Mutating a nanobody against a Myroides marinus repeat protein

The target is a tetratricopeptide repeat-containing protein from Myroides marinus: MSIECIRHIENSCEIKQRLALEQESQNNYTVAINYYLEALGRIELLCSSYNAYIELGPSLYIQYIETSLKLAKLYKKEDHYDKYHAVIHKIKSFIINLKSTLNNNKTILNQLNSITEKIN

The starting binder is a 125-residue nanobody: QVQLVESGGGSVQAGGSLRLSCAASGQTSNIDDIGWFRQAPGKEREGVAALILPSGQTYYADSVKGRFTVSLDNAKNTVYLQMNSLKPEDTALYYCAARSISPSSGRYFRSNAYWGQGTQVTVSA

Computed backbone of the complex, before any changes:
């Protein structure tokens, strides 16, 4: 994955996240969910690339967790409980895997505690 | 604050080897990874390798995989970049960066980083 491709995906993800927030603020939850899914697909693509990790660093992993939590919140609001629980399971599995990679970091422990407290 | 000092750069003929050092000092306990980057004249800075602390997980750019190796000396707080089978295309100013996860505030894919001053690597044909 080229540096230009990484920047394109990065920019596209930021646009989808902004559009999702705008629709969410207007209570257009179905549309907001679709934009979060588009954003999350881009984040997953970056997470699958060693070159993208090298360029972006570990904050990329926080982007995955935070965007997934925003998606889960909307699934719960829209009574999509099966999808809500599926996303929560993915987040917890990702955090477990991340802890095995970034273990002993005080910053990540504080992030994990904050994320746990926000589960609705 | 984290301070990084690169050393070990120099001139070498193609096929040669160099070992770069990145010595870290200051408040290193919050650092999540050490990345190696390079910038050739007229080009953008590009990522070369990363070492995740404390797991020791490493990543390499496709252009250097199999030729470059990152390692850590915890006792010296020093990360090394062993560069083998060097090519003229590897000629660049090499930087190390110490990165940490930080609370996000709006624009998030790039981690906050402390940068060294860089060390020059020149590979002759």
């Amino acid at each position: 994955m080229s540096i230009e491709c990484i920047r394109h995906i990065e920019n596209s993800c930021e646009i989808k996240q902004r559009l999702a927030l705008e629709q969410e603020s207007q209570n257009n939850y179905t549309v907001a969910i679709n934009y979060y899914l588009e954003a999350l697909g881009r984040i997953e693509l970056l997470c699958s690339s060693y070159n993208a990790y090298i360029e972006l660093g570990p904050s990329l992993y926080i982007q995955y967790i935070e965007t997934s939590l925003k998606l889960a919140k909307l699934y719960k609001k829209e009574d999509h409980y099966d999808k809500y629980h599926a996303v929560i399971h993915k987040i917890k599995s990702f955090i477990i895997n991340l802890k095995s990679t970034l273990n002993n970091n005080k910053t990540i422990l504080n992030q994990l505690n904050s994320i746990t407290e926000k589960i609705n | 604050q984290v301070q990084l000092v690169e050393s070990g750069g120099g001139s070498v003929q193609a096929g040669g080897s160099l070992r770069l050092s990145c010595a870290a000092s200051g408040q290193t306990s919050n650092i999540d990874d050490i990345g190696w980057f390079r910038q050739a004249p007229g080009k953008e800075r590009e990522g070369v390798a990363a070492l995740i602390l404390p797991s020791g997980q490493t990543y390499y750019a496709d252009s250097v995989k199999g030729r470059f190796t990152v390692s850590l000396d915890n006792a010296k707080n020093t990360v090394y970049l062993q560069m083998n089978s060097l090519k003229p295309e590897d000629t660049a100013l090499y930087y190390c960066a110490a990165r940490s996860i930080s609370p996000s505030s709006g624009r998030y894919f790039r981690s906050n980083a402390y940068w060294g001053q860089g060390t020059q690597v020149t590979v002759s044909a």

The site is mostly helical. The nanobody's CDR1 and CDR2 loops meet around target Y53, with CDR2 extending to target T101 and L102, while CDR3 lies across target P58 and I62 and reaches E10. Numbering is sequential along each chain, with no antibody scheme, and residues are the binder's unless marked as the target's.

Every structure and outcome here is computed, with no experimental confirmation. Each variant is built on the best design so far, called the reference, and compared with it.

Which better describes the D32G variant: a stronger binder than the reference, or a weaker one?

Result: A weaker one, by prediction. In CDR1, D32 only grazes target P58. Glycine also brushes target N105 and I108, and its neighbours gain backbone hydrogen bonds, so the contacts do not explain the decline.

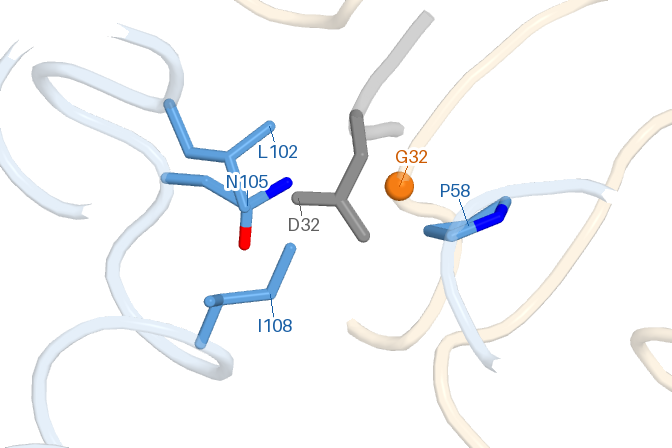
D32G beside target P58, L102, N105 and I108, with the old side chain gray, the new one orange and target residues blue. These views use one predicted model apiece and draw its polar contacts as dashes; the discussion ignores those that don't recur across predictions.

Would you expect L53I/I101V/S111N to destabilise the complex?

Result: Yes, it is predicted to be less stable. In CDR3, S111 hydrogen bonds to target L56 and S59, whereas asparagine bonds only to the former. V101 loses target L102, F109 leaves target E10, C13 and E14, and position 53 in CDR2 stays peripheral. No single mutation can be blamed.

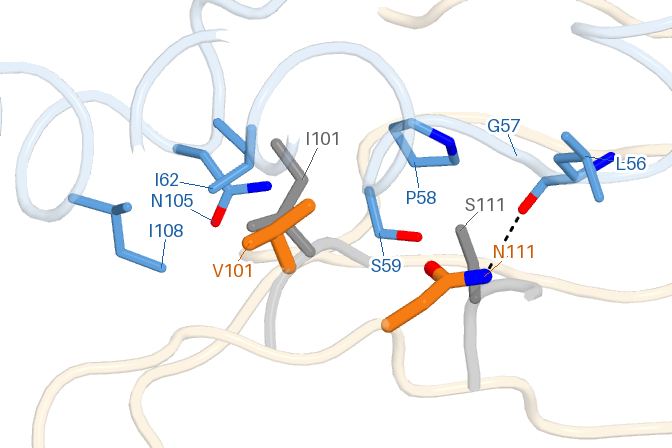
I101V/S111N with target L56, G57, P58, S59, I62, N105 and I108.

Should we expect P54M/R99Y/S104G to leave binding intact, or change it?

Result: Change it, much for the worse, in the prediction. In the reference, P54 in CDR2 rests against target L102 and N103, while R99 and S104 in CDR3 hydrogen bond to the target's I54 backbone and E66, respectively. The variant cannot be placed reliably on the target, so its contacts are unknown.

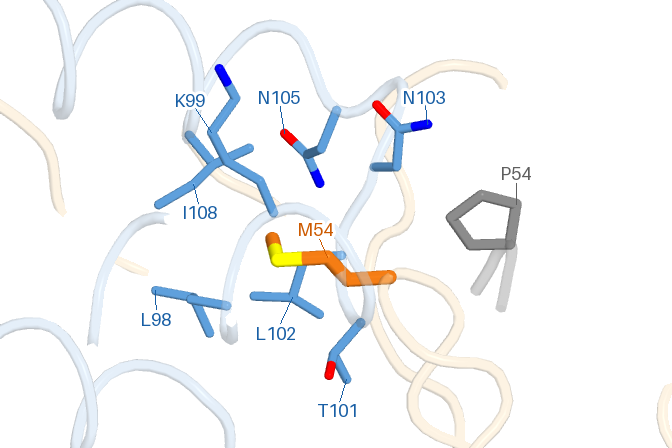
P54M, with the variant laid onto the earlier design's pose, near target T101, L102 and N103.

Could P54G/Y108R/F109A weaken the interaction?

Result: Unlikely; it is predicted to strengthen it. G54 trades proline's packing for backbone hydrogen bonds to target N103 and N104, perhaps because glycine permits a turn that proline forbids. In CDR3, R108 loses tyrosine's contact with target Q63, and A109 gives up a broad patch including target C13, L46 and L60. The gain belongs to the trio, which is carried forward as the new reference.

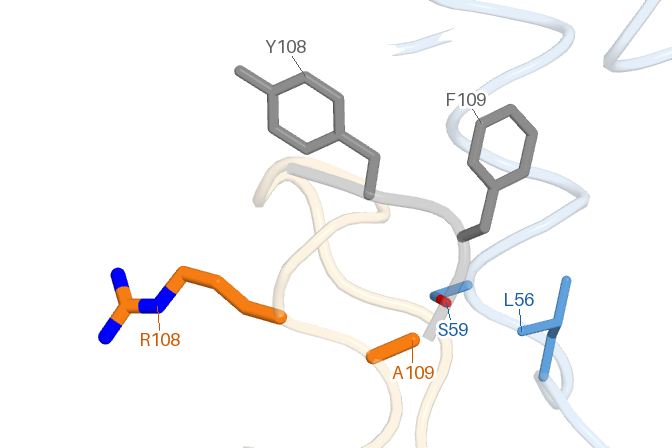
Y108R/F109A, with the old binder laid onto the new pose, near target L56 and S59.

Imagine a binder that differs from the reference only by S102T. How would its affinity compare?

Result: Predicted affinity is roughly unchanged. S102 in CDR3 just brushes target I62, and threonine finds no lasting contact, so little seems to be at stake.

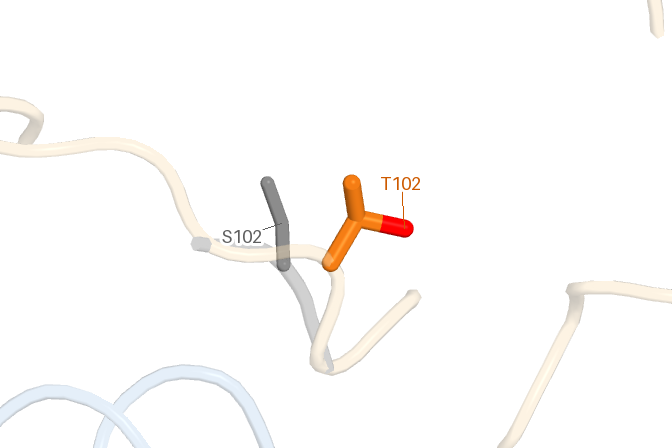
S102T, with no target residue close enough to draw.

Is D33E predicted to strengthen or weaken binding?

Result: Predicted to weaken it greatly. D33 in CDR1 lies against target Y53 and hydrogen bonds to it. Glutamate keeps only the contact with target P58, and A50 and I52 also lose target Y53. Since the charge is the same, the extra carbon probably spoils a close fit around that ring.

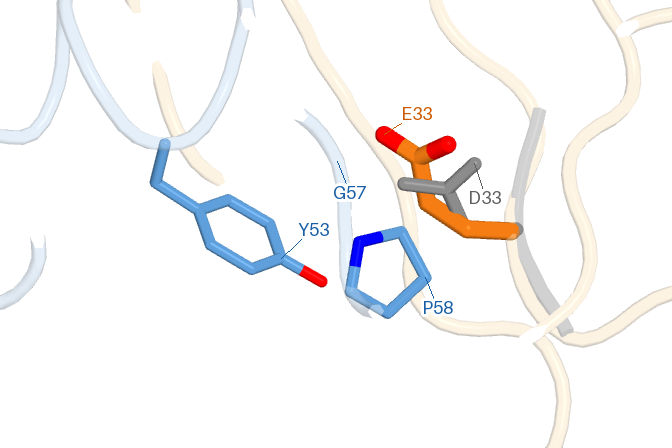
D33E with target Y53, G57 and P58.

Is the I101V variant a stronger binder than the reference, or a weaker one?

Result: Neither; it is modelled to bind equivalently. The shorter side chain loses target Y61, L98, L102 and I108 but retains target P58 and I62. A new salt bridge from R108 to target E14 may compensate. The reference keeps I101.

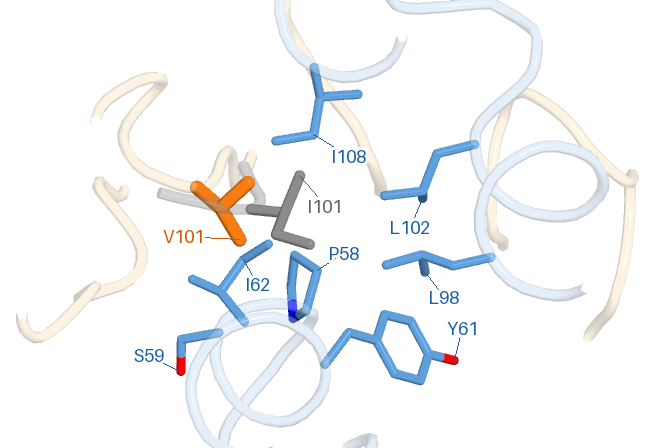
I101V among target P58, S59, Y61, I62, L98, L102 and I108.

Would you expect R110P to destabilise the complex?

Result: No, computed stability stays about the same. R110 in CDR3 forms a salt bridge with target E10 but also sits near the positive target R7. Proline removes attraction and repulsion together, which may cancel out, while R108 gains hydrogen bonds to target Q17 and Q63. R110 stays.

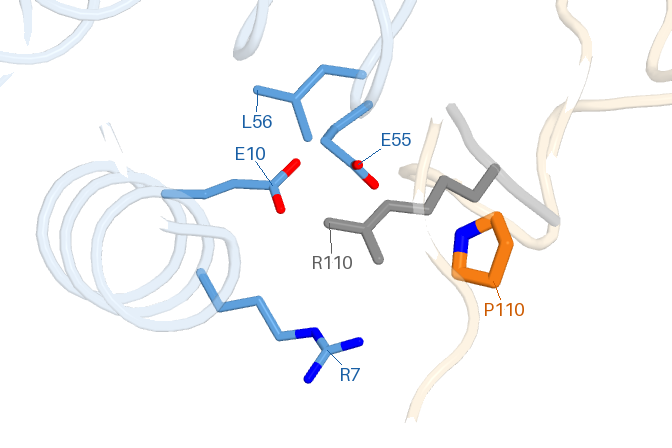
R110P with target R7, E10, E55 and L56.

Should we expect Y59D to leave binding intact, or change it?

Result: The prediction is a change for the worse. Y59 in CDR2 nestles against target Y50, Y53 and I54. Aspartate loses target Y53, and a small charged group probably covers this aromatic, nonpolar patch poorly. The hydrogen bond from N30 to target T107 also disappears.

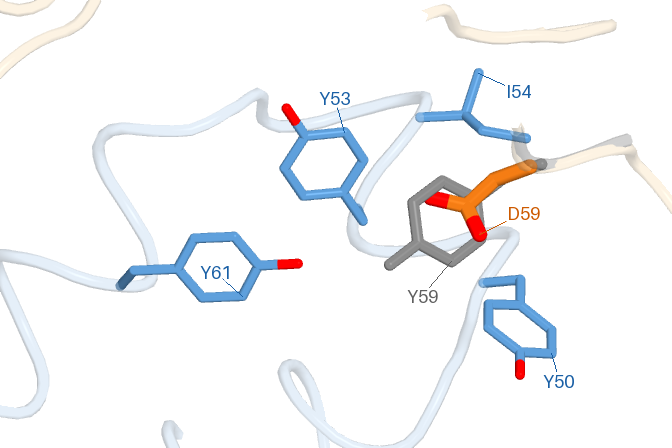
Y59D with target Y50, Y53, I54 and Y61.

Could N30Y/R99W/G106P weaken the interaction?

Result: Yes, it is predicted to weaken it severely. In the reference, N30 in CDR1 hydrogen bonds to target T107, R99 bonds to the target's I54 backbone, and G106 in CDR3 skims target Q63. The variant yields no trustworthy binding arrangement. That echoes the earlier variant with an aromatic residue at 99, though neither isolates the position.

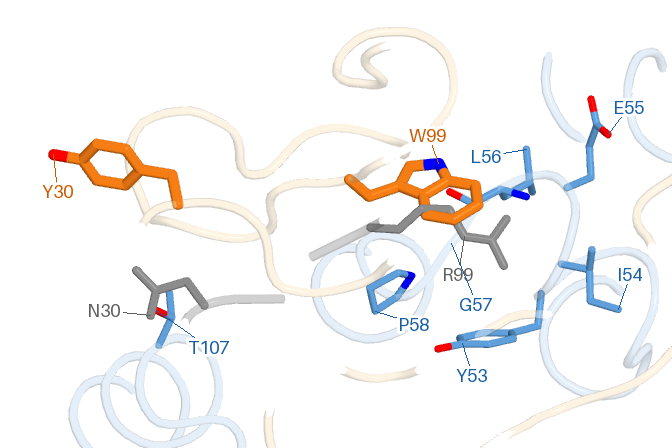
N30Y/R99W with target Y53 through P58 and T107.

Suppose the only difference from the reference is G54S. How would affinity compare?

Result: Predicted affinity is lower. Serine bonds to the backbone of target T101 but gives up glycine's backbone hydrogen bonds to target N103 and N104. S55 also loses its backbone pairing with target T101. Even a small side chain appears to disturb this turn.

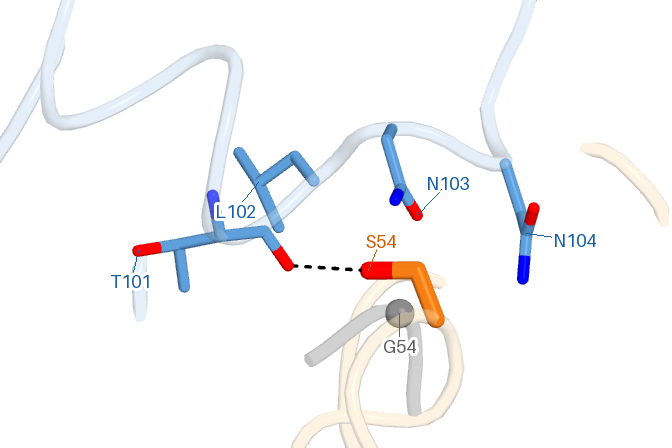
G54S with target T101, L102, N103 and N104.

Is D32N predicted to strengthen or weaken binding?

Result: Predicted to weaken it. In this reference, D32 hydrogen bonds to target N105. Asparagine still lies against target P58 and L102 but lacks that bond, and G54 loses its bond to target N104. With glycine also faring worse, the carboxylate may help organise these neighbouring loops.

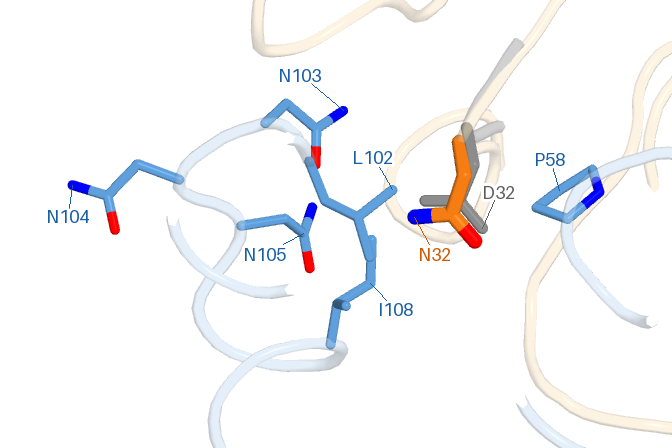
D32N with target P58, L102, N103, N104, N105 and I108.

Which better describes the A109Q variant: stronger than the reference, or weaker?

Result: Neither; predicted binding is equivalent. A109 makes only glancing contact with target L56 and S59, and glutamine settles on no partner, so its added length seems to offer nothing. Alanine stays.

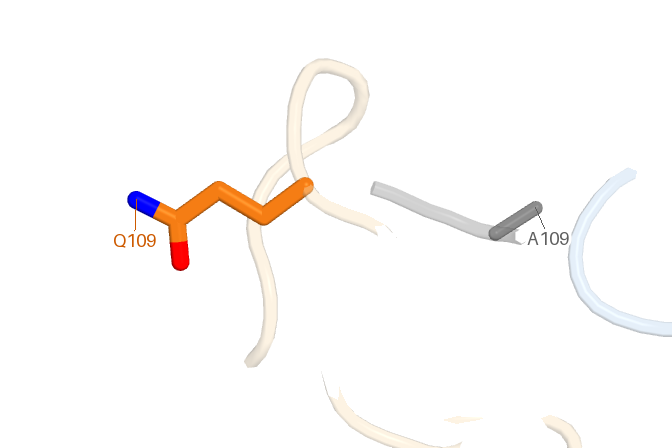
A109Q, with the old binder laid onto the new pose and no target residue close enough to draw.

Would you expect I52V/G54A/A109P to destabilise the complex?

Result: Yes, the modelled complex is less stable. In CDR2, valine hardly reaches target Y53 and T101, where isoleucine sits snugly. A54 touches target N104 but lacks glycine's backbone bonds, while P109 gains packing against target L56 and Q63. The CDR2 losses are plausible causes, but the effects cannot be separated.

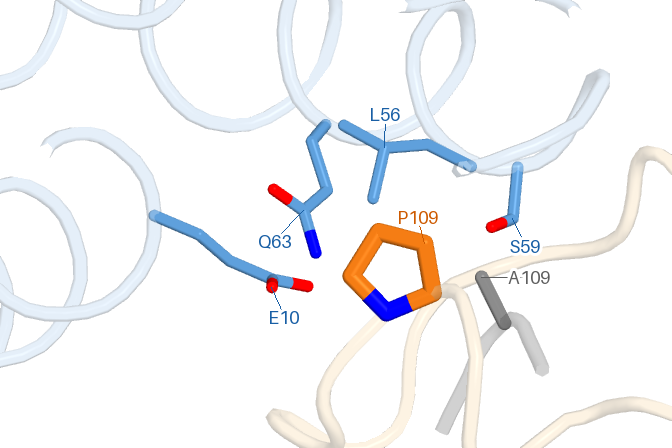
A109P with target E10, L56, S59 and Q63.

Should we expect P103L to leave binding intact, or change it?

Result: Change it for the better, according to the prediction. P103 in CDR3 only skirts target I62, E66 and Q111. Leucine fits against target I62, I108, Q111, L112 and I115, and its backbone hydrogen bonds to target Q111. Burying this largely hydrophobic surface probably outweighs the lost salt bridge between R110 and target E10. This variant becomes the reference.

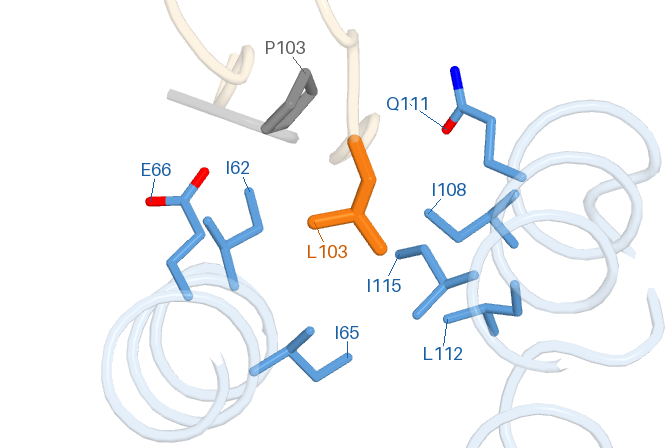
P103L with target I62, I65, E66, I108, Q111, L112 and I115.

Could G54N weaken the interaction?

Result: Yes, and the predicted loss is large. Asparagine hydrogen bonds to target S100, T101 and N103, but glycine's backbone bonds are gone, as is the one from I31 to target N104. As with serine, making room for a side chain seems to cost more than its new bonds return.

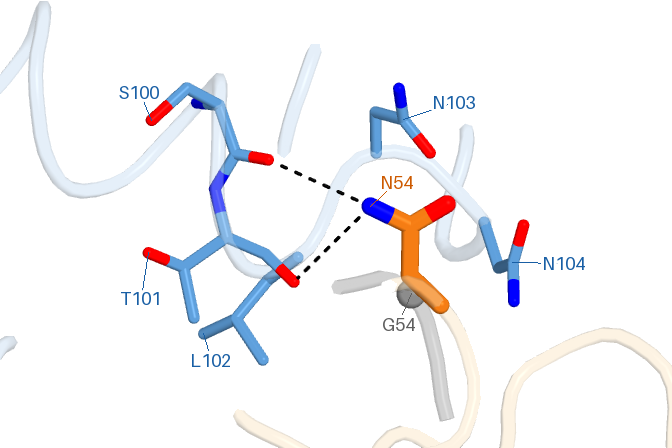
G54N with target S100 through N104.

Imagine the reference carrying L103P/S104G/A109G. How would its affinity compare?

Result: Its computed affinity is lower. Of leucine's partners, proline keeps only target I62. G104 gains a backbone hydrogen bond to target E66, and G109 loses alanine's contact with target I62. Undoing P103L is the likeliest cause, since that mutation helps on its own.

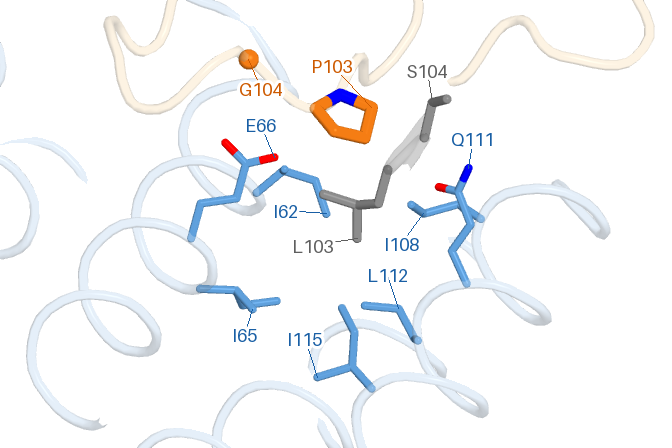
L103P/S104G with target I62, I65, E66, I108, Q111, L112 and I115.

Is S104G alone predicted to strengthen or weaken binding?

Result: Neither; predicted binding stays about the same. With L103 in place, neither serine nor glycine at 104 holds a steady contact, suggesting that S104G contributes little to the previous decline. Serine stays.

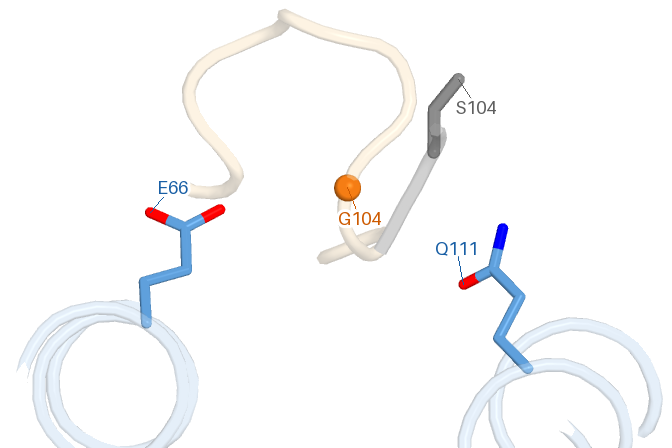
S104G with target E66 and Q111.

The best design overall carries P54G/P103L/Y108R/F109A and is predicted to bind far better than the starting nanobody: QVQLVESGGGSVQAGGSLRLSCAASGQTSNIDDIGWFRQAPGKEREGVAALILGSGQTYYADSVKGRFTVSLDNAKNTVYLQMNSLKPEDTALYYCAARSISLSSGRRARSNAYWGQGTQVTVSA

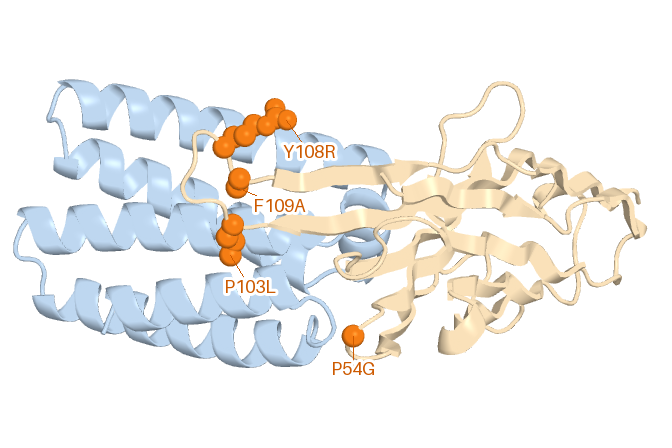
The whole final complex, with the target pale blue, the binder pale orange and side chains that differ from the start as orange spheres.

Against this target, the predictions favor a close fit around target Y53, with a short aspartate at binder position 33 and an aromatic ring at 59, supported by A50 and I52. Along the target's L102 to N105 loop, they favor glycine at binder position 54, which bonds through its backbone, and aspartate at 32. In CDR3, they favor leucine at 103 to cover target I62, I108, L112 and I115, alongside isoleucine or valine at binder position 101. R99 looks worth keeping for its bond to the target backbone, though the evidence comes only from combined mutations.

Binder positions 102, 104, 109 and 110 tolerate the single mutations tried. The changes to avoid, by these predictions, are adding a side chain at 54, lengthening D33, removing the charge at 32, replacing Y59 with a small acid, and returning 103 to proline.